A binder for this site on a bacterial YCII-related domain-containing protein faced two chemical tasks: covering a helix with exposed aromatic and aliphatic side chains, and fitting against loops rich in polar groups. All structures and changes in binding described here were computed by a prediction model, not measured.

Target sequence: MQQITDESMQQMLMQTKEYTLVLLKSVPNVQKENVQQILWEHGRRNFQLRAEGLINIVAPVTVENNLAGIAIFNADAEKVKEIMDGDPAVKEGIFTYEILSVRSFPGDSLA

Starting minibinder, 85 residues: SYLEKLQKRYPDMEPLGLLMMMFMVNTPILKIYRLGAKVAKEKAKDENDEEAKELYENKIPKKIKELEEEKEELRKEIEEEKAKQ

The two are predicted to dock like this:
């Protein structure tokens, strides 16, 4: 087991970089048509973005609240806004989003 | 079955992938309707808003039940497909 020192923490902190966090929120429009197909294409787009390396983490939220999901992008906020504005679920008013700048460690992954 | 319905719409996908993708799509739809029920409940407090009352009392509960039943059927079919592998 490696001992964590003040110096090792400093080296780790110097390796961090900025990422962009997206909070995806549900719009409760119960009369919206074709939601299933629109969400299918939203999902396809997320898989494509993951394959391109632009989304490092995508996580649908499983508990009951208005937060539909989160994603961490390896891209700046301006690029992420362009990406999200092109999302069919956003364009159709099924989701809205919020963008937050965050820092994290390159190479981290879910276990 | 839901698998047969899905294969007509997405004929080039493997059965397990179809079911899992639809299960993942069903989850946010169900959340939209449950959130919509809360909104309709508040609007239905106005006795003159007959549309909100109909949504809260009938349309939304019916849709939620349909989505819950669909999600359970998808879960069962996913487990059946996994057992084949």
């Amino acid at each position: 087991m490696q001992q964590i020192t003040d110096e090792s923490m400093q080296q780790m902190l110097m390796q961090t970089k900025e990422y962009t966090l997206v909070l995806l929120k549900s719009v409760p429009n119960v009369q919206k048509e074709n939601v299933q197909q629109i969400l299918w294409e939203h999902g396809r787009r997320n898989f494509q973005l993951r394959a391109e390396g632009l989304i490092n983490i995508v996580a649908p939220v499983t508990v009951e609240n208005n937060l539909a999901g989160i994603a961490i992008f390896n891209a700046d906020a301006e690029k992420v806004k362009e990406i999200m504005d092109g999302d069919p679920a956003v364009k159709e008013g099924i989701f809205t989003y919020e963008i937050l700048s965050v820092r994290s460690f390159p190479g981290d992954s879910l276990a | 079955s839901y698998l047969e319905k899905l294969q007509k719409r997405y004929p080039d996908m493997e059965p397990l992938g179809l079911l899992m993708m639809m299960f993942m799509v069903n989850t946010p739809i169900l959340k939209i309707y449950r959130l919509g029920a809360k909104v309709a409940k508040e609007k239905a407090k106005d006795e003159n808003d007959e549309e909100a009352k109909e949504l809260y009392e009938n349309k939304i509960p019916k849709k939620i039940k349909e989505l819950e039943e669909e999600k359970e059927e998808l879960r069962k079919e996913i487990e059946e497909e996994k057992a084949k592998q």

The binder's second helix supplied most of the interface, running from the target's Trp40 to its loops around Pro28 and Glu64. Each candidate was compared with its parent, the best design up to that point.

The first candidate, with phenylalanine in place of Met21, glutamate in place of Asp46 and tryptophan in place of Leu55, scored far below the parent. Met21 had lain against the target's Trp40 and Gly43, while the other two positions contributed little contact. No reliable complex emerged to show which mutation mattered.

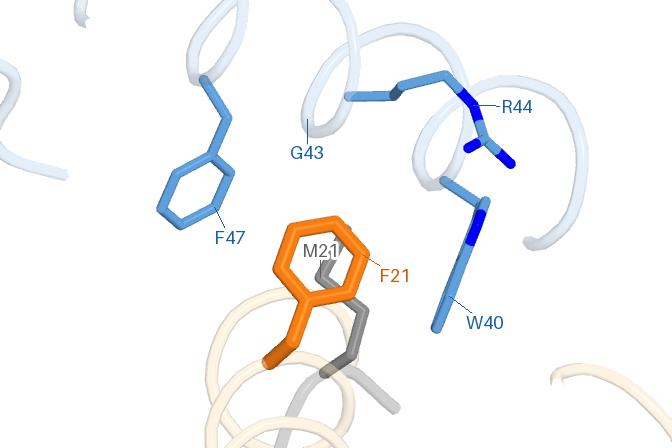
Phenylalanine in place of Met21 near target Trp40, Gly43, Arg44 and Phe47, with the old side chain gray, the new orange and the target blue. Here and below, any dashes link polar atoms that lie close in one sampled model; the text follows the consensus of the predictions, so the two can differ.

Phenylalanine in place of both Tyr10 and Met13, lysine in place of Arg34 and glutamate in place of Ile60 were strongly disfavored. The modelled arrangement was uncertain. The mutations altered the cover over the target's Trp40 and the salt bridge to its Glu64, and put charge where isoleucine had met its nonpolar Val30.

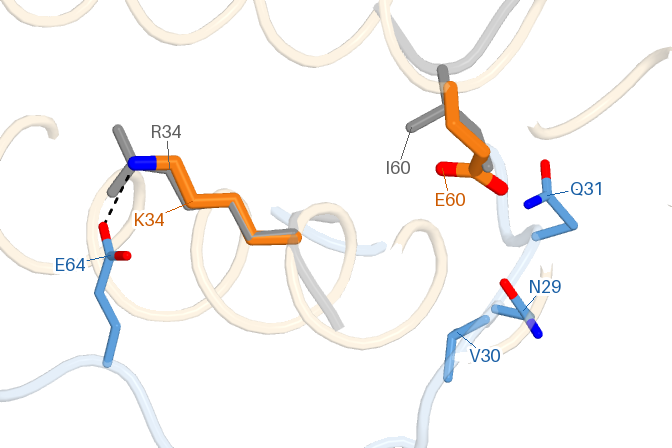
Lysine in place of Arg34 and glutamate in place of Ile60, with target Val30 and Glu64.

Leucine in place of Arg34, tyrosine in place of Gly36 and phenylalanine in place of both Leu35 and Leu55 ranked much lower. Leucine could not form the salt bridge, and the rings may have crowded the target's Pro28 and Val30, although the model placed the binder too uncertainly to tell.

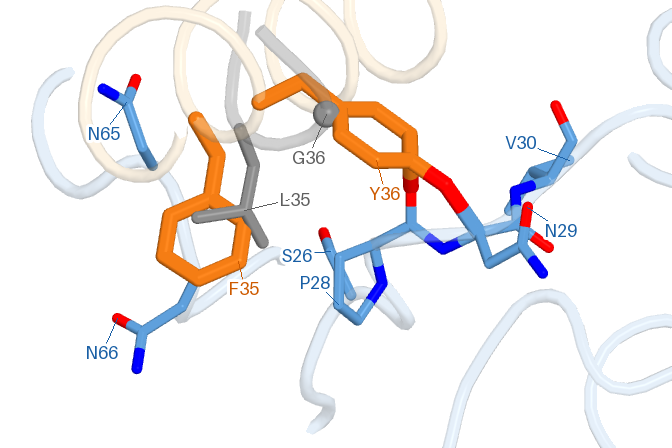
Phenylalanine in place of Leu35 and tyrosine in place of Gly36, with target Pro28, Val30 and Asn66.

Isoleucine in place of both Val25 and Thr27, with threonine in place of Asn26, was predicted to strengthen binding. Ile25 kept valine's contacts with the target's Gln36, Leu39 and Trp40, perhaps filling that space better with its extra carbon. Ile27 newly grazed target Val61 and Thr62, while Thr26 stayed clear of the interface. This candidate became the parent.

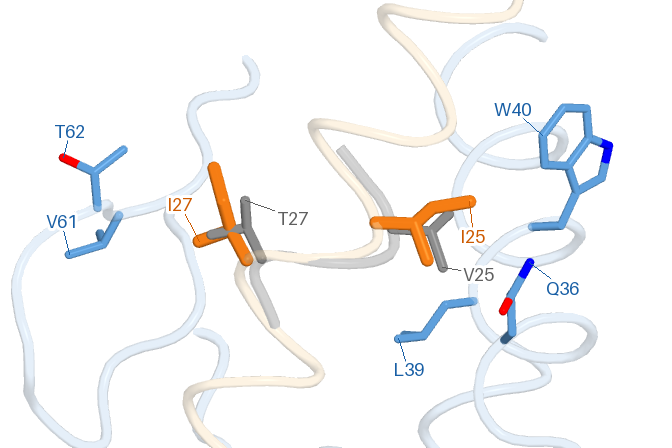
Isoleucine in place of Val25 and Thr27, with target Gln36, Leu39, Trp40, Val61 and Thr62.

With histidine in place of Tyr10, glutamate in place of Tyr33 and glycine in place of Leu55, the design scored far lower and had no dependable placement. Tyr10 had rested on the target's Trp40. Tyr33 and Leu55 had both covered target Val30, the tyrosine also hydrogen-bonding to its backbone, so that patch presumably lost much of its shelter.

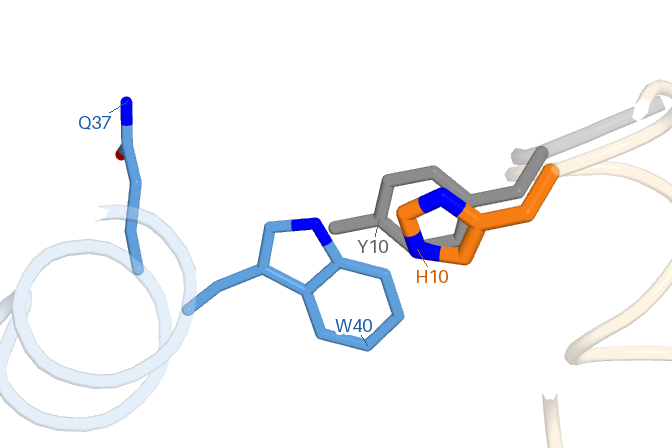
Histidine in place of Tyr10, with target Gln37 and Trp40.

Glutamate in place of Arg9, phenylalanine in place of Met21, alanine in place of Leu35 and arginine in place of Lys63 ranked below the parent. Phe21 additionally reached the target's Phe47, but the short Ala35 held only target Pro28 and lost Asn66. Neither new charged residue engaged the target.

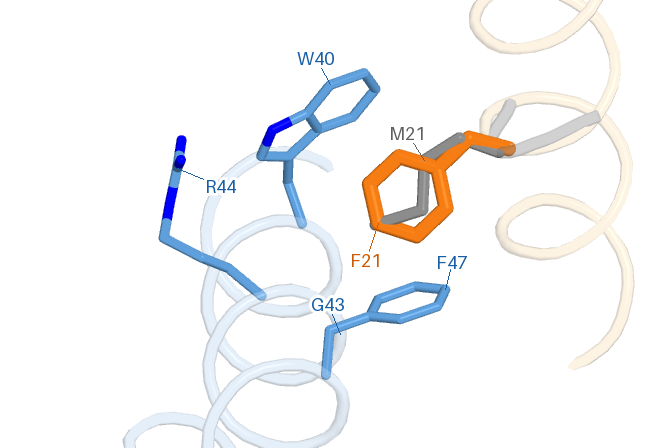
Phenylalanine in place of Met21, with target Trp40, Gly43 and Phe47.

The calculation disfavored arginine in place of both Met24 and Glu51, valine in place of Ile27 and isoleucine in place of Leu35. Ile35 added a contact with the target's Asn65. The other mutations gave up packing on target Pro60, the light touch on Val61 and Thr62, and a hydrogen bond to Gln31, losses that may have outweighed it.

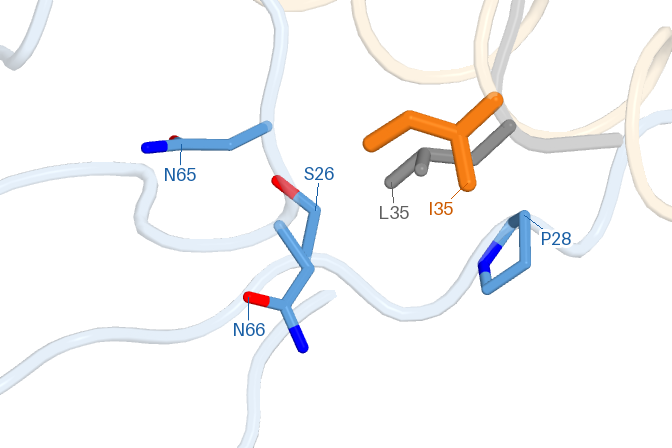
Isoleucine in place of Leu35, with target Pro28, Asn65 and Asn66.

Lysine in place of Arg9, phenylalanine in place of Leu35, alanine in place of Val39 and arginine in place of Glu51 scored below the parent. Phe35 extended to the target's Asn65, and here Arg51 kept the hydrogen bond to target Gln31. Only faint contacts at binder positions 9 and 39 vanished, leaving the decline largely unexplained.

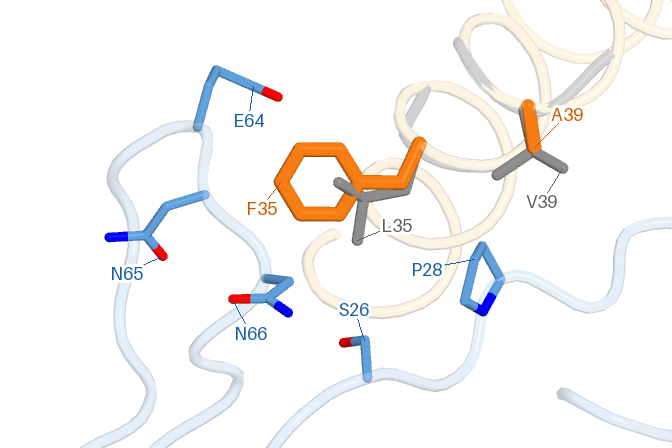
Phenylalanine in place of Leu35 and alanine in place of Val39, with target Pro28, Asn65 and Asn66.

Alanine in place of Arg9, phenylalanine in place of Tyr10, lysine in place of Tyr33 and threonine in place of Gly36 were predicted to weaken binding greatly. No convincing complex was obtained. Losing the Tyr33 ring and adding a branched side chain at position 36 could both have disturbed the fit around the target's Val30.

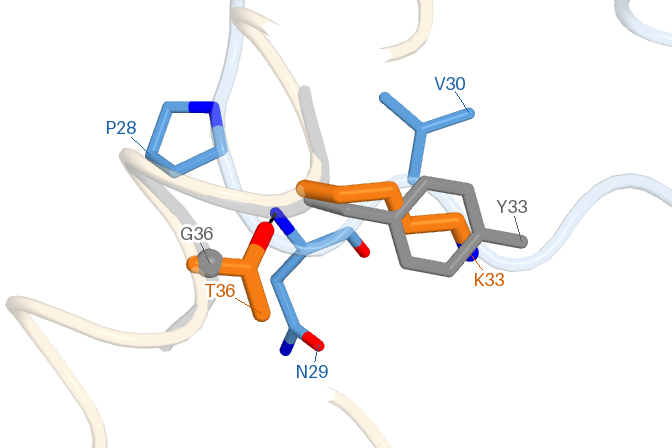
Threonine in place of Gly36 and lysine in place of Tyr33, with target Pro28, Asn29 and Val30.

A candidate with alanine in place of both Tyr33 and Leu35, phenylalanine in place of Val39 and valine in place of Ile60 ranked far lower. Its geometry was unresolved, but three side chains that had enclosed the target's Pro28 and Val30 were shortened, probably beyond what one new ring could offset.

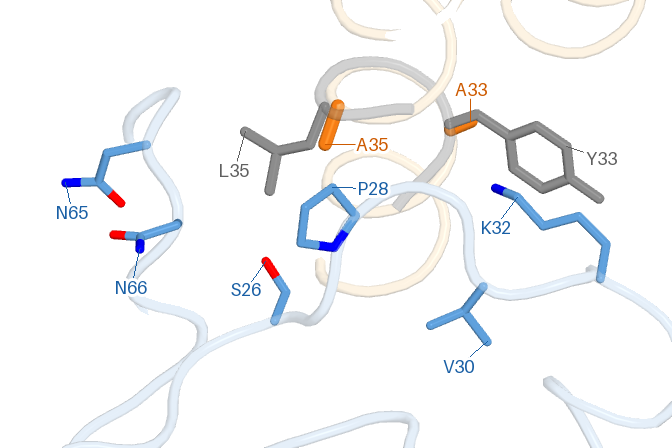
Alanine in place of Leu35 and Tyr33, with target Pro28, Val30 and Asn66.

Glutamate in place of Arg9, phenylalanine in place of Met21, alanine in place of Leu35 and lysine in place of Glu42 were disfavored. Again Phe21 reached the target's Phe47 and Ala35 lost its Asn66, while Glu9 and Lys42 made no lasting contact. The binder's own Pro28 gained target Phe95, but Ile25 left target Gln36.

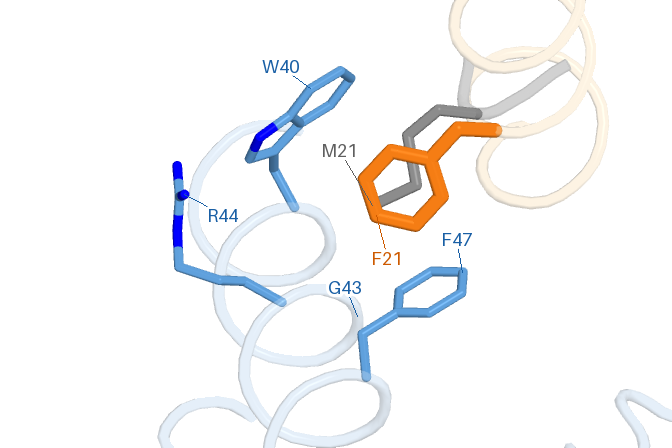
Phenylalanine in place of Met21, with target Trp40, Arg44 and Phe47.

Phenylalanine in place of Met21, alanine in place of Pro28, glutamine in place of Val39 and leucine in place of Ala40 scored above the parent. Phe21 retained methionine's partners, the target's Trp40 and Gly43, a surface plausibly suited to a flat ring. The longer Gln39 packed against target Pro28, and Leu55 gained target Gln31. Ala28 only brushed target Leu39, though removing proline may have regularized the helix; Leu40 made no persistent contact. No single mutation could be credited, and all four were carried forward.

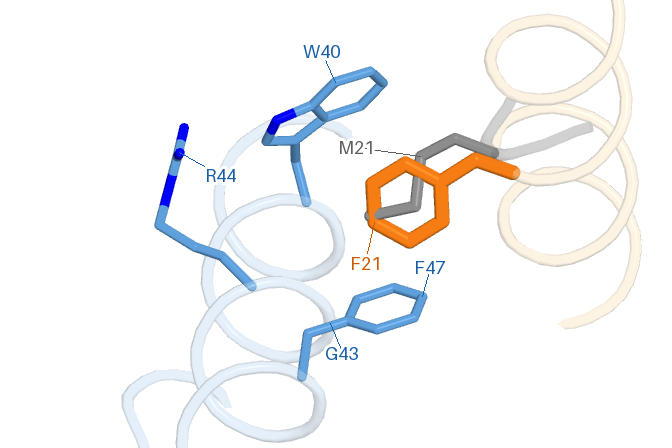
Phenylalanine in place of Met21, with target Trp40 and Gly43.

Arginine in place of Leu18, serine in place of Ile25 and phenylalanine in place of both Arg34 and Leu55 ranked far below the new parent. Ser25 hydrogen-bonded to the target's Gln36 but abandoned its Leu39 and Trp40, Arg18 also left Trp40, and Phe34 met target Glu64 without a salt bridge. Phe55 lost target Val30. The first helix gained packing on Trp40, apparently too little to compensate.

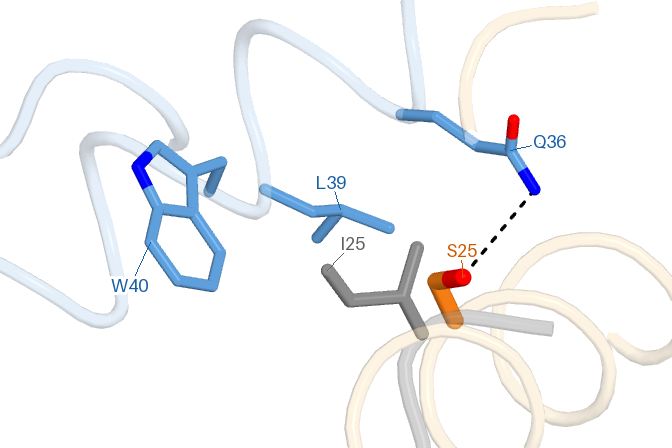
Serine in place of Ile25, with target Gln36, Leu39 and Trp40.

Tryptophan in place of Tyr10, serine in place of Leu35 and methionine in place of Ile60 were predicted to weaken binding. Trp10 and Met60 kept their predecessors' partners, whereas the small, polar Ser35 lost the target's Ser26 and Asn66. Ile32 shifted from target Pro28 to Asn29, and the hydrogen bonds from Tyr33 and Glu51 disappeared, suggesting a change in fit along that loop.

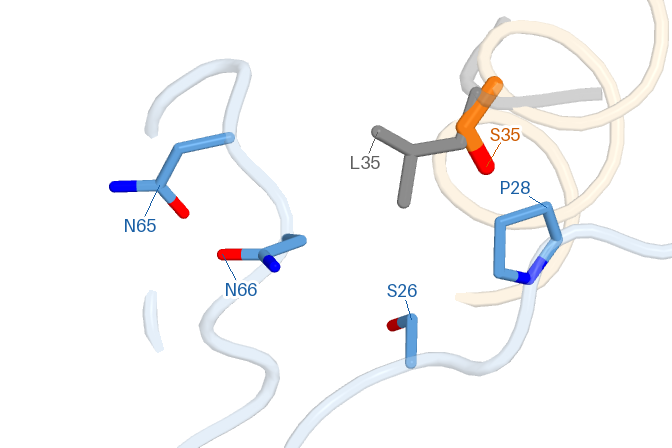
Serine in place of Leu35, with target Ser26, Pro28 and Asn66.

Isoleucine in place of Lys31, alanine in place of Glu51 and phenylalanine in place of Leu55 scored far lower, with no trustworthy binding mode. Lys31 had donated hydrogen bonds to the backbone of the target's Val61, Val63 and Leu67, which isoleucine's side chain could not do. Both other positions had engaged target Gln31, so the cause remained ambiguous.

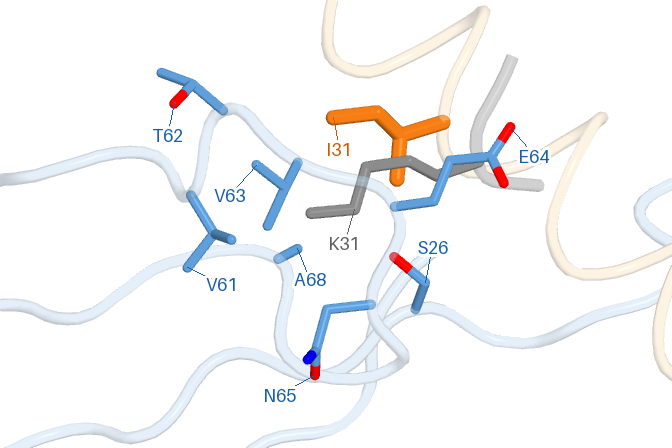
Isoleucine in place of Lys31, with target Val61, Thr62 and Val63.

The calculation strongly disfavored phenylalanine in place of Leu18, tyrosine in place of Met22, tryptophan in place of Ile27 and leucine in place of Gly36. All four touched the target, and Tyr22 added a hydrogen bond to its Gln36. Yet Ile32 lost target Pro28 and Glu51 lost target Gln31, suggesting that the added bulk, possibly Leu36, displaced neighboring residues.

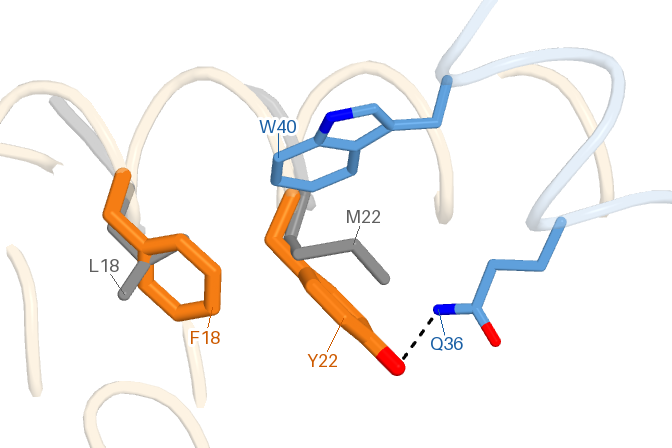
Tyrosine in place of Met22 and phenylalanine in place of Leu18, with target Gln36 and Trp40.

Glutamine in place of Arg9, phenylalanine in place of Met22 and arginine in place of Leu55 ranked much lower. Gln9 lost only a glancing contact, and Phe22 preserved packing on the target's Gln36 and Trp40. Arg55, however, left target Val30, while Gln39 and Glu51 lost their partners on the same loop, a possible source of the decline.

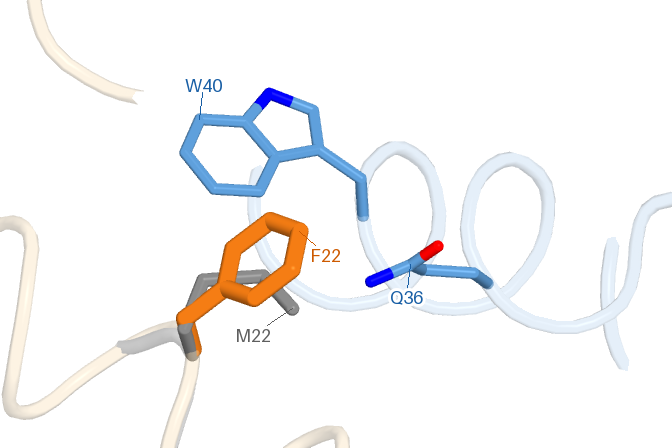
Phenylalanine in place of Met22, with target Gln36 and Trp40.

Valine in place of Leu35, alanine in place of Gln39 and phenylalanine in place of Lys59 scored below the parent. The shorter Val35 and Ala39 lost the target's Ser26 and Pro28, respectively, and Phe59 merely skimmed its Val30. The hydrogen bonds from Tyr33 and Glu51 also disappeared, consistent with a looser grip on the loop.

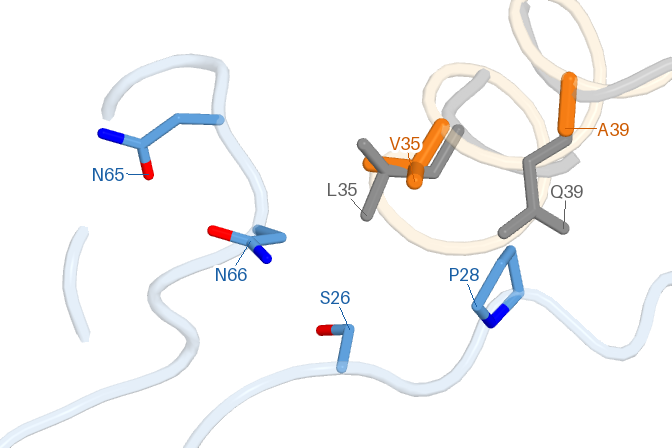
Valine in place of Leu35 and alanine in place of Gln39, with target Ser26, Pro28 and Asn66.

The best design combined Ile25, Thr26 and Ile27 with Phe21, Ala28, Gln39 and Leu40. It ranked far above the start, and its interface was predicted with confidence.

Final sequence: SYLEKLQKRYPDMEPLGLLMFMFMITIAILKIYRLGAKQLKEKAKDENDEEAKELYENKIPKKIKELEEEKEELRKEIEEEKAKQ

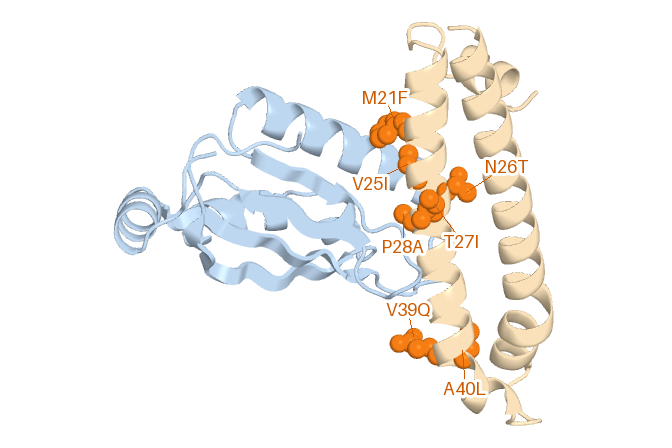
The final complex, with the target pale blue, the binder pale orange and side chains differing from the start as orange spheres.

Overall, the predictions favored a largely nonpolar cover over the target's Trp40 and Leu39, built from binder Tyr10, Met13, Leu18, Phe21, Met22, Ile25 and Ile29. At the target's Pro28 and Val30, they favored aliphatic Ile32, Leu35, Leu55 and Ile60, the ring and hydroxyl of Tyr33, a longer side chain such as Gln39, and glycine at position 36. The preferred polar anchors were Lys31 against the backbone around target Val63, Arg34 against target Glu64 and Glu51 against target Gln31.

Every candidate that replaced Leu35 ranked lower, and every one that replaced Tyr33, Arg34, Gly36 or Leu55 ranked far lower, although other mutations always came with them. The predictions thus argued against shortening or crowding the side chains around the target's Pro28 and Val30, removing the charged anchors, or trading nonpolar packing for polar groups.